# Reshaping a nanobody against a DUF4351 domain protein

The surface our binder covers is a largely helical patch, where leucine and isoleucine side chains lie beside acidic ones. It belongs to a DUF4351 domain-containing protein from Desulfobacter, and the binder is a nanobody.

Target sequence: MTLAEKTKNEGRLEGEIKGLKEAIELGIILKFPGDIDTVMAKVNKIDDLGTLKEIKETIKAAQDISEIMALLK

Starting nanobody: QVQLVESGGGLVQAGGSLRLSCVVSGSVLRVLAMGWYRQAPGKQRELVAAILRGDIIYYVDSVKGRFTISKDNAKKTVYLQMNSLKPEDTADYFCNLIYDDGRVQEVWGQGTQVTVSS

Modelled complex:
Amino acid sequence: MTLAEKTKNEGRLEGEIKGLKEAIELGIILKFPGDIDTVMAKVNKIDDLGTLKEIKETIKAAQDISEIMALLK
Amino acid sequence: QVQLVESGGGLVQAGGSLRLSCVVSGSVLRVLAMGWYRQAPGKQRELVAAILRGDIIYYVDSVKGRFTISKDNAKKTVYLQMNSLKPEDTADYFCNLIYDDGRVQEVWGQGTQVTVSS
Repeated sequence: MTLAEKTKNEGRLEGEIKGLKEAIELGIILKFPGDIDTVMAKVNKIDDLGTLKEIKETIKAAQDISEIMALLK
Repeated sequence: QVQLVESGGGLVQAGGSLRLSCVVSGSVLRVLAMGWYRQAPGKQRELVAAILRGDIIYYVDSVKGRFTISKDNAKKTVYLQMNSLKPEDTADYFCNLIYDDGRVQEVWGQGTQVTVSS
């Protein structure tokens, strides 16, 4: 992998992470707005794509904020 | 105390443009989200575009590149510029505000009808 390819991949990854965090923030505001500060303080420290995708999908089905909080360790 | 009043709807030909306005009256301490929803007859209300805290902007996929949400804090107004309108954009458009004044509150406008003729 060239330096140019590595730099492009890092930019794409950073964009995907940002997009997932924005989608999570939207989902929490719509479903659990009273928890927005607590949740996003933890979510903003997460850089793992798999974890962020799981949080996003869990928000869709969650009936209780505790389901989201269990993913935030 | 907080009220939202929409305007700018109407009848327009496909390919045309409209600009919706939503004026916020009353004092709002902390805005979490401001946005536009729409509801076509027989369908569920759907989120179209929103400005979240931190000025994060969301669009539903079907309007990306055609609609632009913006705000004017001095006028306490949020706008939806709708370009390249299609018949499937026909709906009642509602302004929504979610804010925190010690507890989370949600306010809706009365709606403004957009009709796009083919």

All the structures and binding effects we discuss come from computer prediction, with no bench measurement behind them. Numbering runs sequentially along each chain, without an antibody numbering scheme.

At the outset, the binder's CDR2 loop lies against target Glu22, Glu25, Leu26 and Ile29, while CDR1 reaches Ile36 and Asp37, and CDR3 meets Pro33. Every change is made in the binder, and each variant is built on and compared with the incumbent, our best design so far.

## Leu52 to His, Ile56 to Trp

We begin in CDR2, where Leu52 rests on target Glu25, Leu26 and Ile29, and Ile56 on Glu22. With histidine and tryptophan in their places, the variant ranks higher and becomes the incumbent.

The binder shifts, giving up its salt bridges to target Asp37. His52 lies against Glu22, Glu25 and Leu26 and hydrogen-bonds to Glu25, while Trp56 spreads across Gly19, Glu22, Ala23, Leu26 and Lys56. A polar partner for the glutamate and a broad ring on the helix both plausibly help, though we cannot divide the credit.

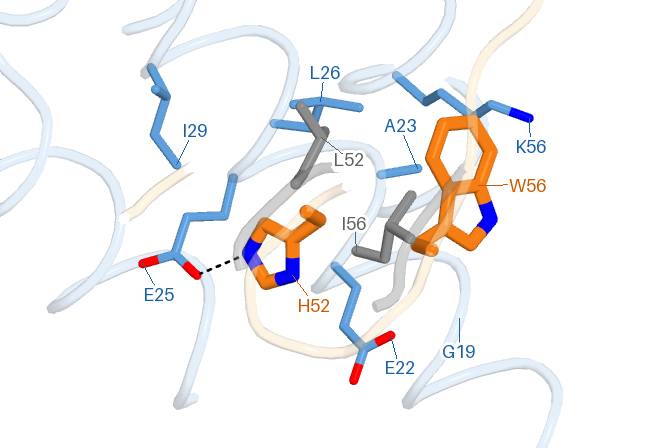
Leu52 to His and Ile56 to Trp near target Glu22, Glu25 and Leu26, with the old binder laid onto the new pose (old side chains gray, new orange, target residues blue). Here and below, any dashes link polar atoms that lie close in one sampled model; the text goes by what most predictions agree on, which may be fewer bonds.

## Gly54 to Leu

Gly54, also in CDR2, only grazes target Lys18 and Glu22. Put leucine here and computed binding goes down sharply. No reliable pose emerges; perhaps the loop needs a backbone shape that glycine adopts most easily.

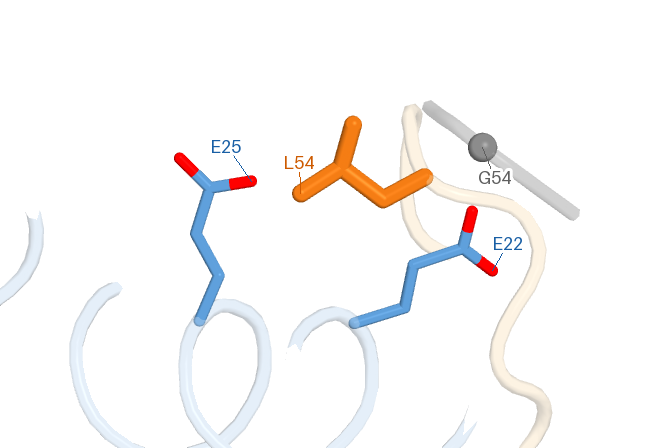
Gly54 to Leu near target Glu22 and Glu25, with the variant laid onto the incumbent's pose.

## Gly54 to Asn

Now the same lightly touching glycine becomes asparagine, a polar residue common in turns. This variant ranks far lower, again without a trustworthy pose. Leucine's greasiness therefore seems an insufficient explanation, and losing glycine itself may be the problem.

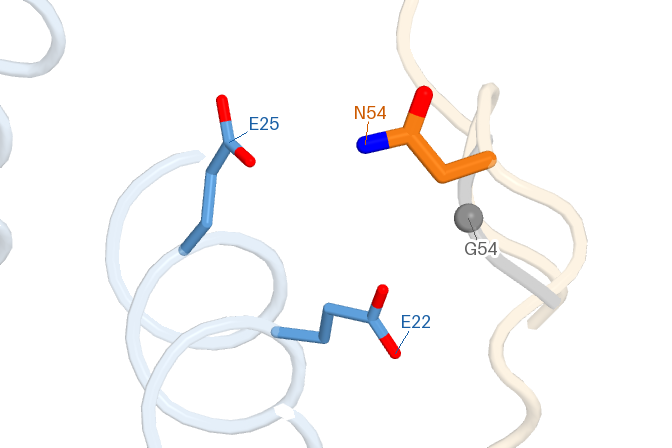
Gly54 to Asn beside target Glu22 and Glu25.

## Gly54 to Asn, Val104 to Ile

Asparagine at 54 is next paired with isoleucine in place of CDR3's Val104, which brushes target Pro33 and Ile36. The pair is predicted to be strongly deleterious. The model cannot place the binder with confidence, but since Asn54 does that alone, we learn little about Ile104.

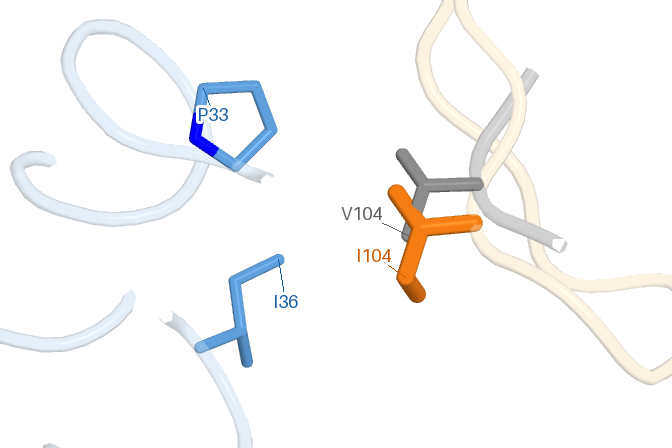
Val104 to Ile beside target Pro33 and Ile36.

## Asp55 to Gly, Tyr58 to Leu

In CDR2, Asp55 sits at the edge of target Glu22, and Tyr58 now only skims Leu26. With glycine and leucine here, computed binding goes up, and both changes carry forward.

Gly55 still just reaches Glu22, Leu58 lightly touches Leu26 and Leu30, and binder Leu32 loosens from Ile29. These contacts hardly explain the gain. Removing a negative charge near a glutamate may help, as may matching leucine with leucines.

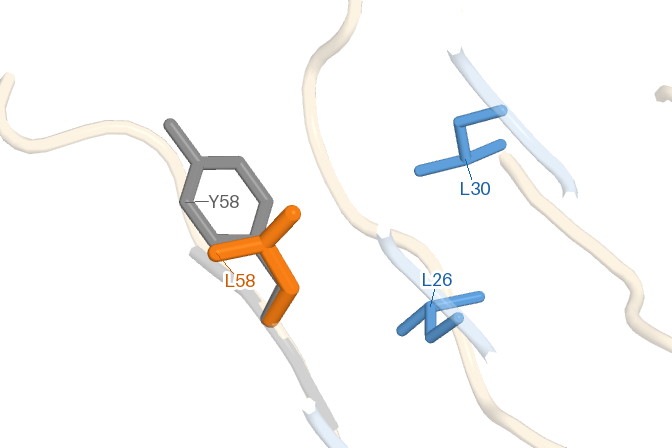
Tyr58 to Leu beside target Leu26 and Leu30.

## Leu32 to Phe

Over in CDR1, Leu32 makes glancing contact with target Ile29 and Ile36. Phenylalanine here is predicted to impair binding severely. Yet its ring presses against Glu25, Ile29 and Ile36, and binder Val104 gains Ile29. More contact need not mean a better design, and the contacts leave this loss unexplained.

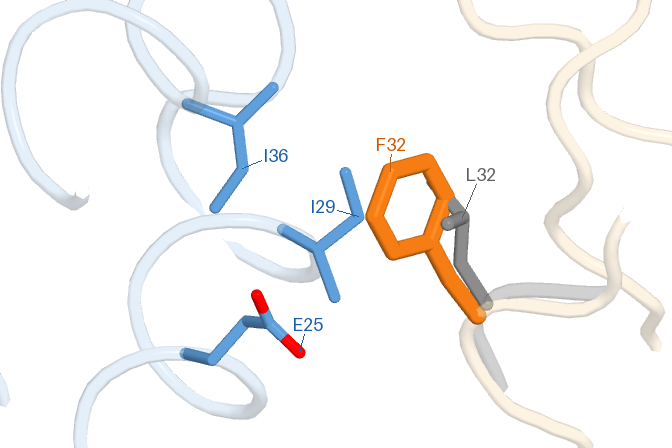
Leu32 to Phe among target Glu25, Ile29 and Ile36.

## Gly55 to Ala, Ile98 to Glu

Gly55, on the fringe of target Glu22, becomes alanine, while CDR3's Ile98, which leans on Ile29, becomes glutamate. The result ranks much lower and has no dependable pose. Putting a charge against a hydrocarbon side chain is a likely cost, although the alanine may contribute.

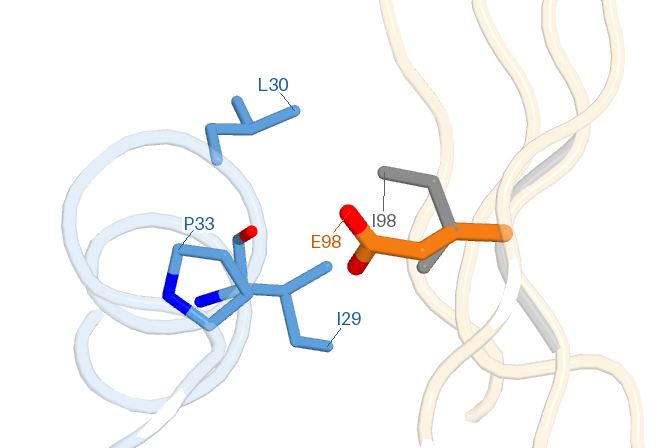
Ile98 to Glu near target Ile29, Leu30 and Pro33, with the variant laid onto the incumbent's pose.

## Gly55 to Thr, Val104 to Met

Here threonine replaces Gly55, just touching target Glu22, and methionine replaces Val104, just touching Pro33 and Ile36. Computed binding goes down steeply, and the binder's placement is uncertain. Branched threonine might strain the loop, or the longer methionine might fit poorly.

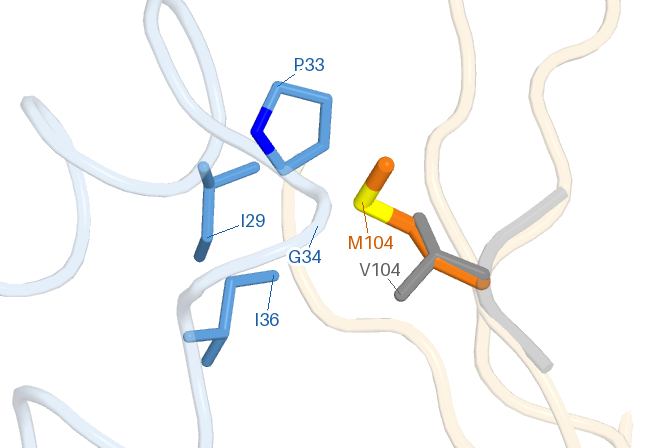
Val104 to Met near target Ile29, Pro33 and Ile36, with the variant laid onto the incumbent's pose.

## Arg53 to Ala, Leu58 to Met

CDR2's Arg53 forms a salt bridge with target Glu25, and Leu58 brushes Leu26 and Leu30. Changing them to alanine and methionine is predicted to be deleterious. Ala53 has no lasting contact, whereas Met58 keeps leucine's light touches, so the missing salt bridge is the likelier cause.

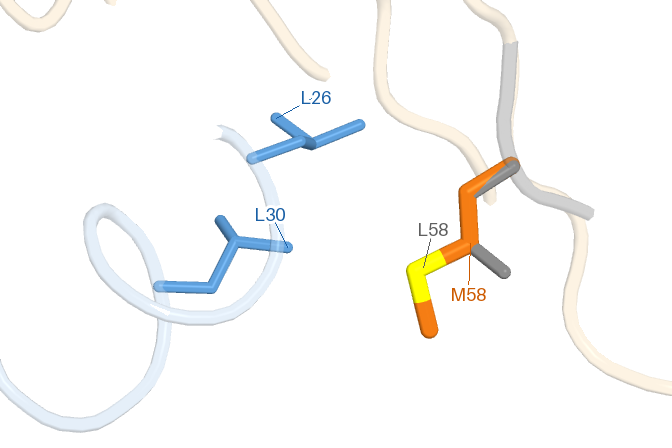
Leu58 to Met beside target Leu26 and Leu30.

## Ala50 to Gly, Val104 to Pro

Ala50 in CDR2 sits against target Leu26, and Val104 lies loosely by Pro33 and Ile36. With glycine and proline respectively, the design ranks lower.

The pose moves: Gly50 only skims Leu26 and Leu30, and Pro104 settles on Pro33. The binder's framework gains hydrogen bonds, from Tyr37 to the target's Leu30 backbone and from Gln44 to Gln63. But His52 lets go of Glu22 and Glu25, which may outweigh those gains.

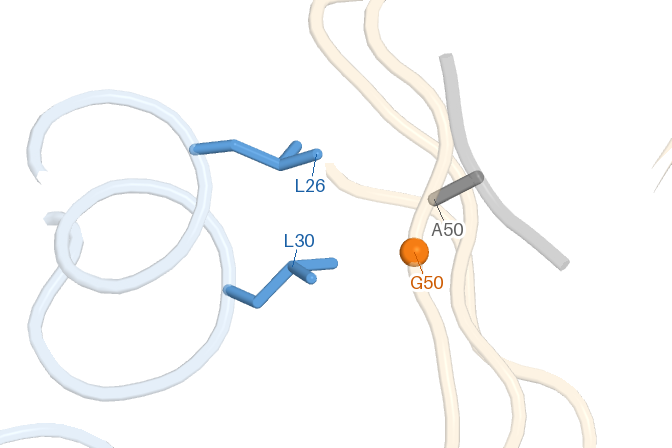
Ala50 to Gly beside target Leu26 and Leu30.

## Arg53 to Tyr, Gly54 to Arg

Tyrosine now replaces Arg53, the partner of target Glu25, and arginine replaces Gly54, at the margin of Lys18 and Glu22. Together they are predicted to impair binding greatly. Neither new residue holds a steady contact, and binder Trp56 loses Gly19. Moving the charge along the loop does not restore the salt bridge, and it removes an apparently important glycine.

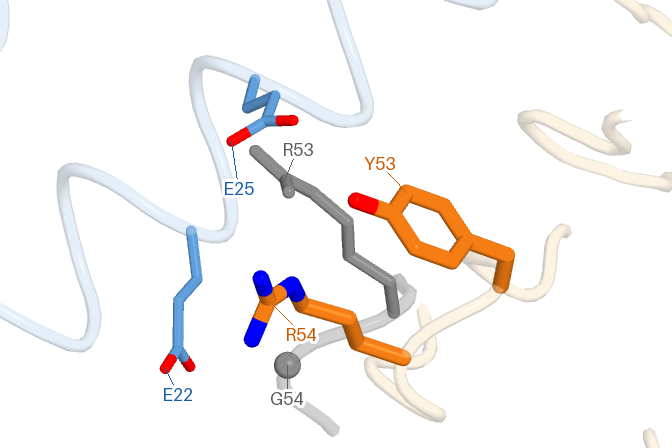
Arg53 to Tyr and Gly54 to Arg near target Glu22 and Glu25.

## Gly54 to Lys, Leu58 to Asp

Gly54, close to target Lys18 and Glu22, becomes lysine, and Leu58, close to Leu26 and Leu30, becomes aspartate. This combination ranks far below the incumbent, with no credible pose. Losing the glycine could suffice, and a carboxylate is also an unlikely match for leucines.

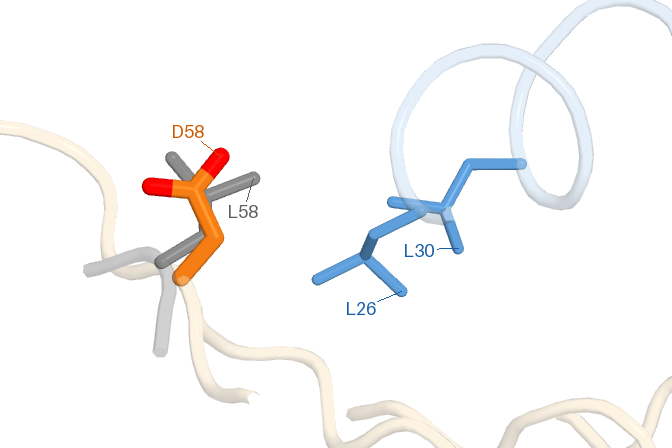
Leu58 to Asp beside target Leu26 and Leu30.

## Leu32 to Tyr, Gly55 to Leu

We exchange Leu32, grazing target Ile29 and Ile36, for tyrosine, and Gly55, grazing Glu22, for leucine. The predicted effect is heavily deleterious, and no clear binding arrangement appears. Tyrosine may share phenylalanine's difficulty at 32, though Leu55 confounds the comparison.

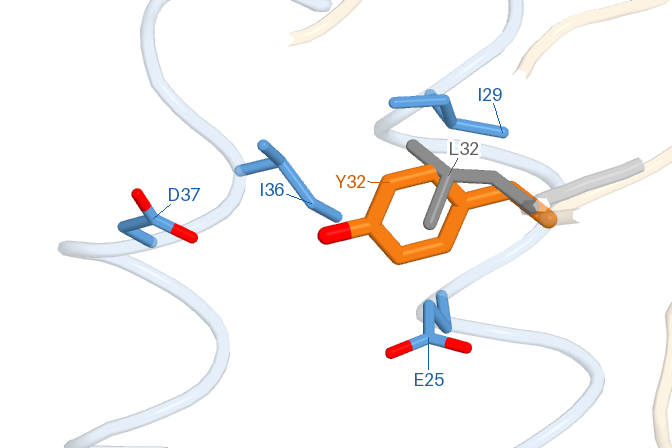
Leu32 to Tyr near target Glu25, Ile29, Ile36 and Asp37.

## Gly55 to Tyr, Val104 to Ala

Gly55, by target Glu22, grows to tyrosine, while Val104, by Pro33 and Ile36, shrinks to alanine. Computed binding goes down a long way, and the pose is unresolved. Every replacement of Gly55 has fared badly, but always with a second change, and aspartate once fitted here, so glycine may not be essential.

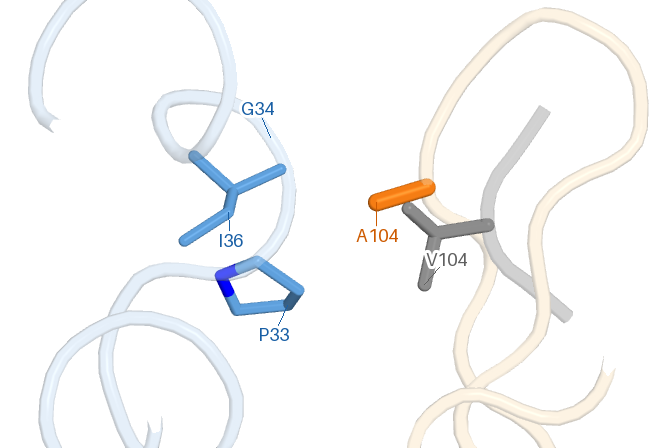
Val104 to Ala near target Pro33, Gly34 and Ile36.

## Arg53 to Leu, Val104 to Ile

Leucine takes over from Arg53, which pairs with target Glu25, and isoleucine from Val104, which skims Pro33 and Ile36. The variant ranks much lower. Ile104 does nestle against Ile36, but Leu53 finds no stable partner. The lost salt bridge is again a suspect, though it does not explain why this drop exceeds the one with Ala53.

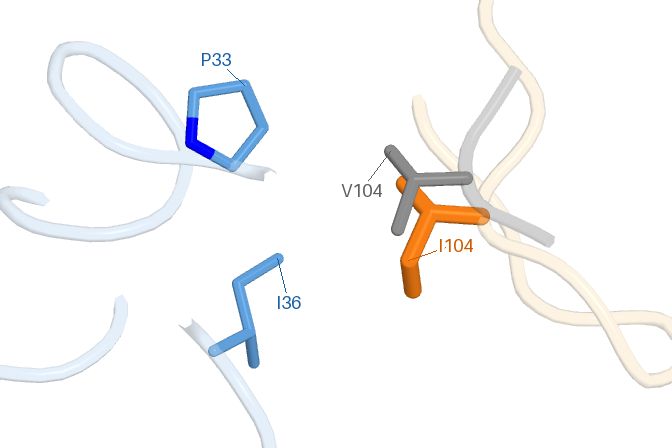
Val104 to Ile next to target Pro33 and Ile36.

## Leu32 to Val

This time Leu32, lightly touching target Ile29 and Ile36, is shortened to valine. That alone is predicted to impair binding badly, leaving no convincing pose. Since larger and smaller residues both lose, leucine's particular shape may matter, perhaps in supporting CDR1.

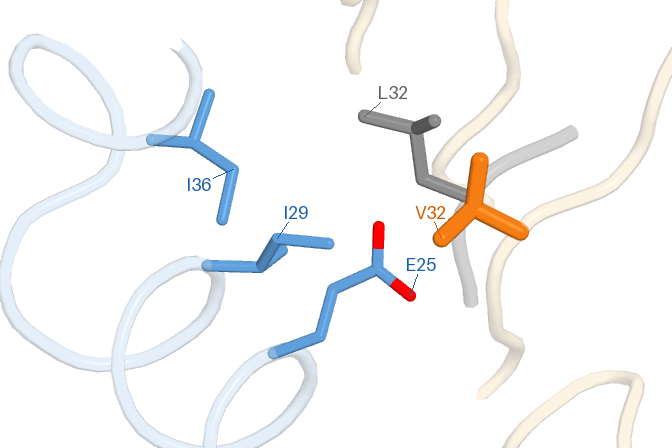
Leu32 to Val near target Glu25, Ile29 and Ile36.

## Leu32 to Ile, Trp56 to Thr

Leu32, at the edge of target Ile29 and Ile36, becomes isoleucine. Threonine replaces Trp56, which covers Gly19, Glu22, Ala23, Leu26 and Lys56 and makes a backbone hydrogen bond to Glu22. Computed binding goes down markedly.

Ile32 rests on Ile29, and Thr56 adds a hydrogen bond to Glu22, but covers only Glu22 and Ala23. Binder Arg53 also loses its salt bridge. The smaller footprint probably costs something, as may disturbing position 32.

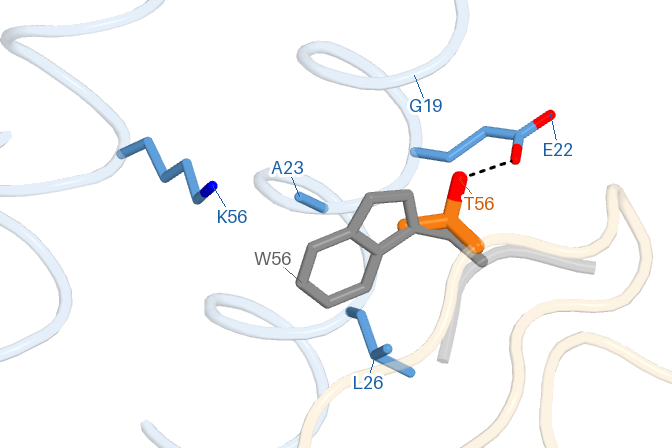
Trp56 to Thr near target Gly19, Glu22, Ala23, Leu26 and Lys56.

## Ile98 to Phe

Ile98 in CDR3 lies against target Ile29. Phenylalanine here is predicted to improve binding, and this variant becomes the incumbent.

The ring keeps Ile29 and extends to Pro33, while binder Ala50 gains Leu30 and Val104 closes onto Ile36. This single change earns the credit, probably because an aromatic face covers the nonpolar patch more fully.

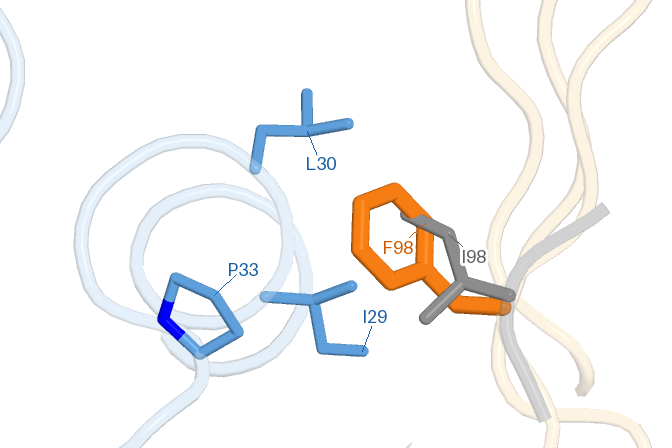
Ile98 to Phe beside target Ile29, Leu30 and Pro33.

## What this target wants from a binder

Our best design carries His52, Gly55, Trp56, Leu58 and Phe98. It ranks far higher than the starting nanobody, although its predicted interface is only moderately confident.

Final nanobody: QVQLVESGGGLVQAGGSLRLSCVVSGSVLRVLAMGWYRQAPGKQRELVAAIHRGGWILYVDSVKGRFTISKDNAKKTVYLQMNSLKPEDTADYFCNLFYDDGRVQEVWGQGTQVTVSS

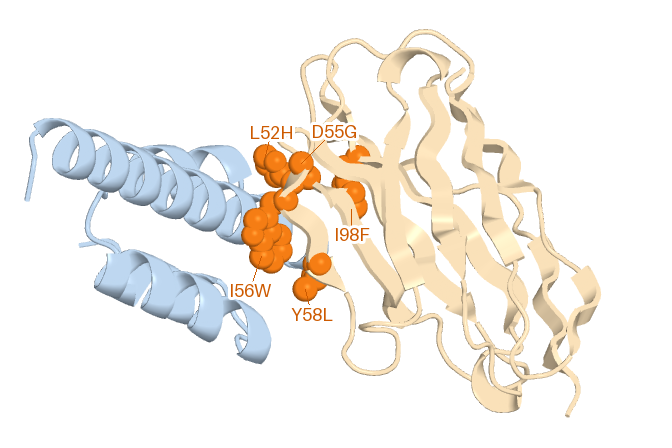
The whole final complex, target pale blue and binder pale orange, with side chains that differ from the start as orange spheres.

The predictions favor polar partners for target Glu25: a hydrogen bond from binder His52 and a salt bridge from Arg53. They favor a broad aromatic side chain at 56, spanning target Gly19, Glu22, Ala23 and Lys56, and another at 98, over Ile29 and Pro33. Small nonpolar residues complete the modelled interface, with binder Ala33 on Ile29, Ala50 on Leu26 and Leu30, and Val104 on Ile36.

The predictions also favor keeping binder Gly54 and Leu32, despite their slight contacts. More tentatively, since the evidence comes from paired changes, they favor glycine at 55 and leucine at 58, and argue against removing Arg53 or putting acids at 58 and 98, where the binder faces the target's nonpolar surface.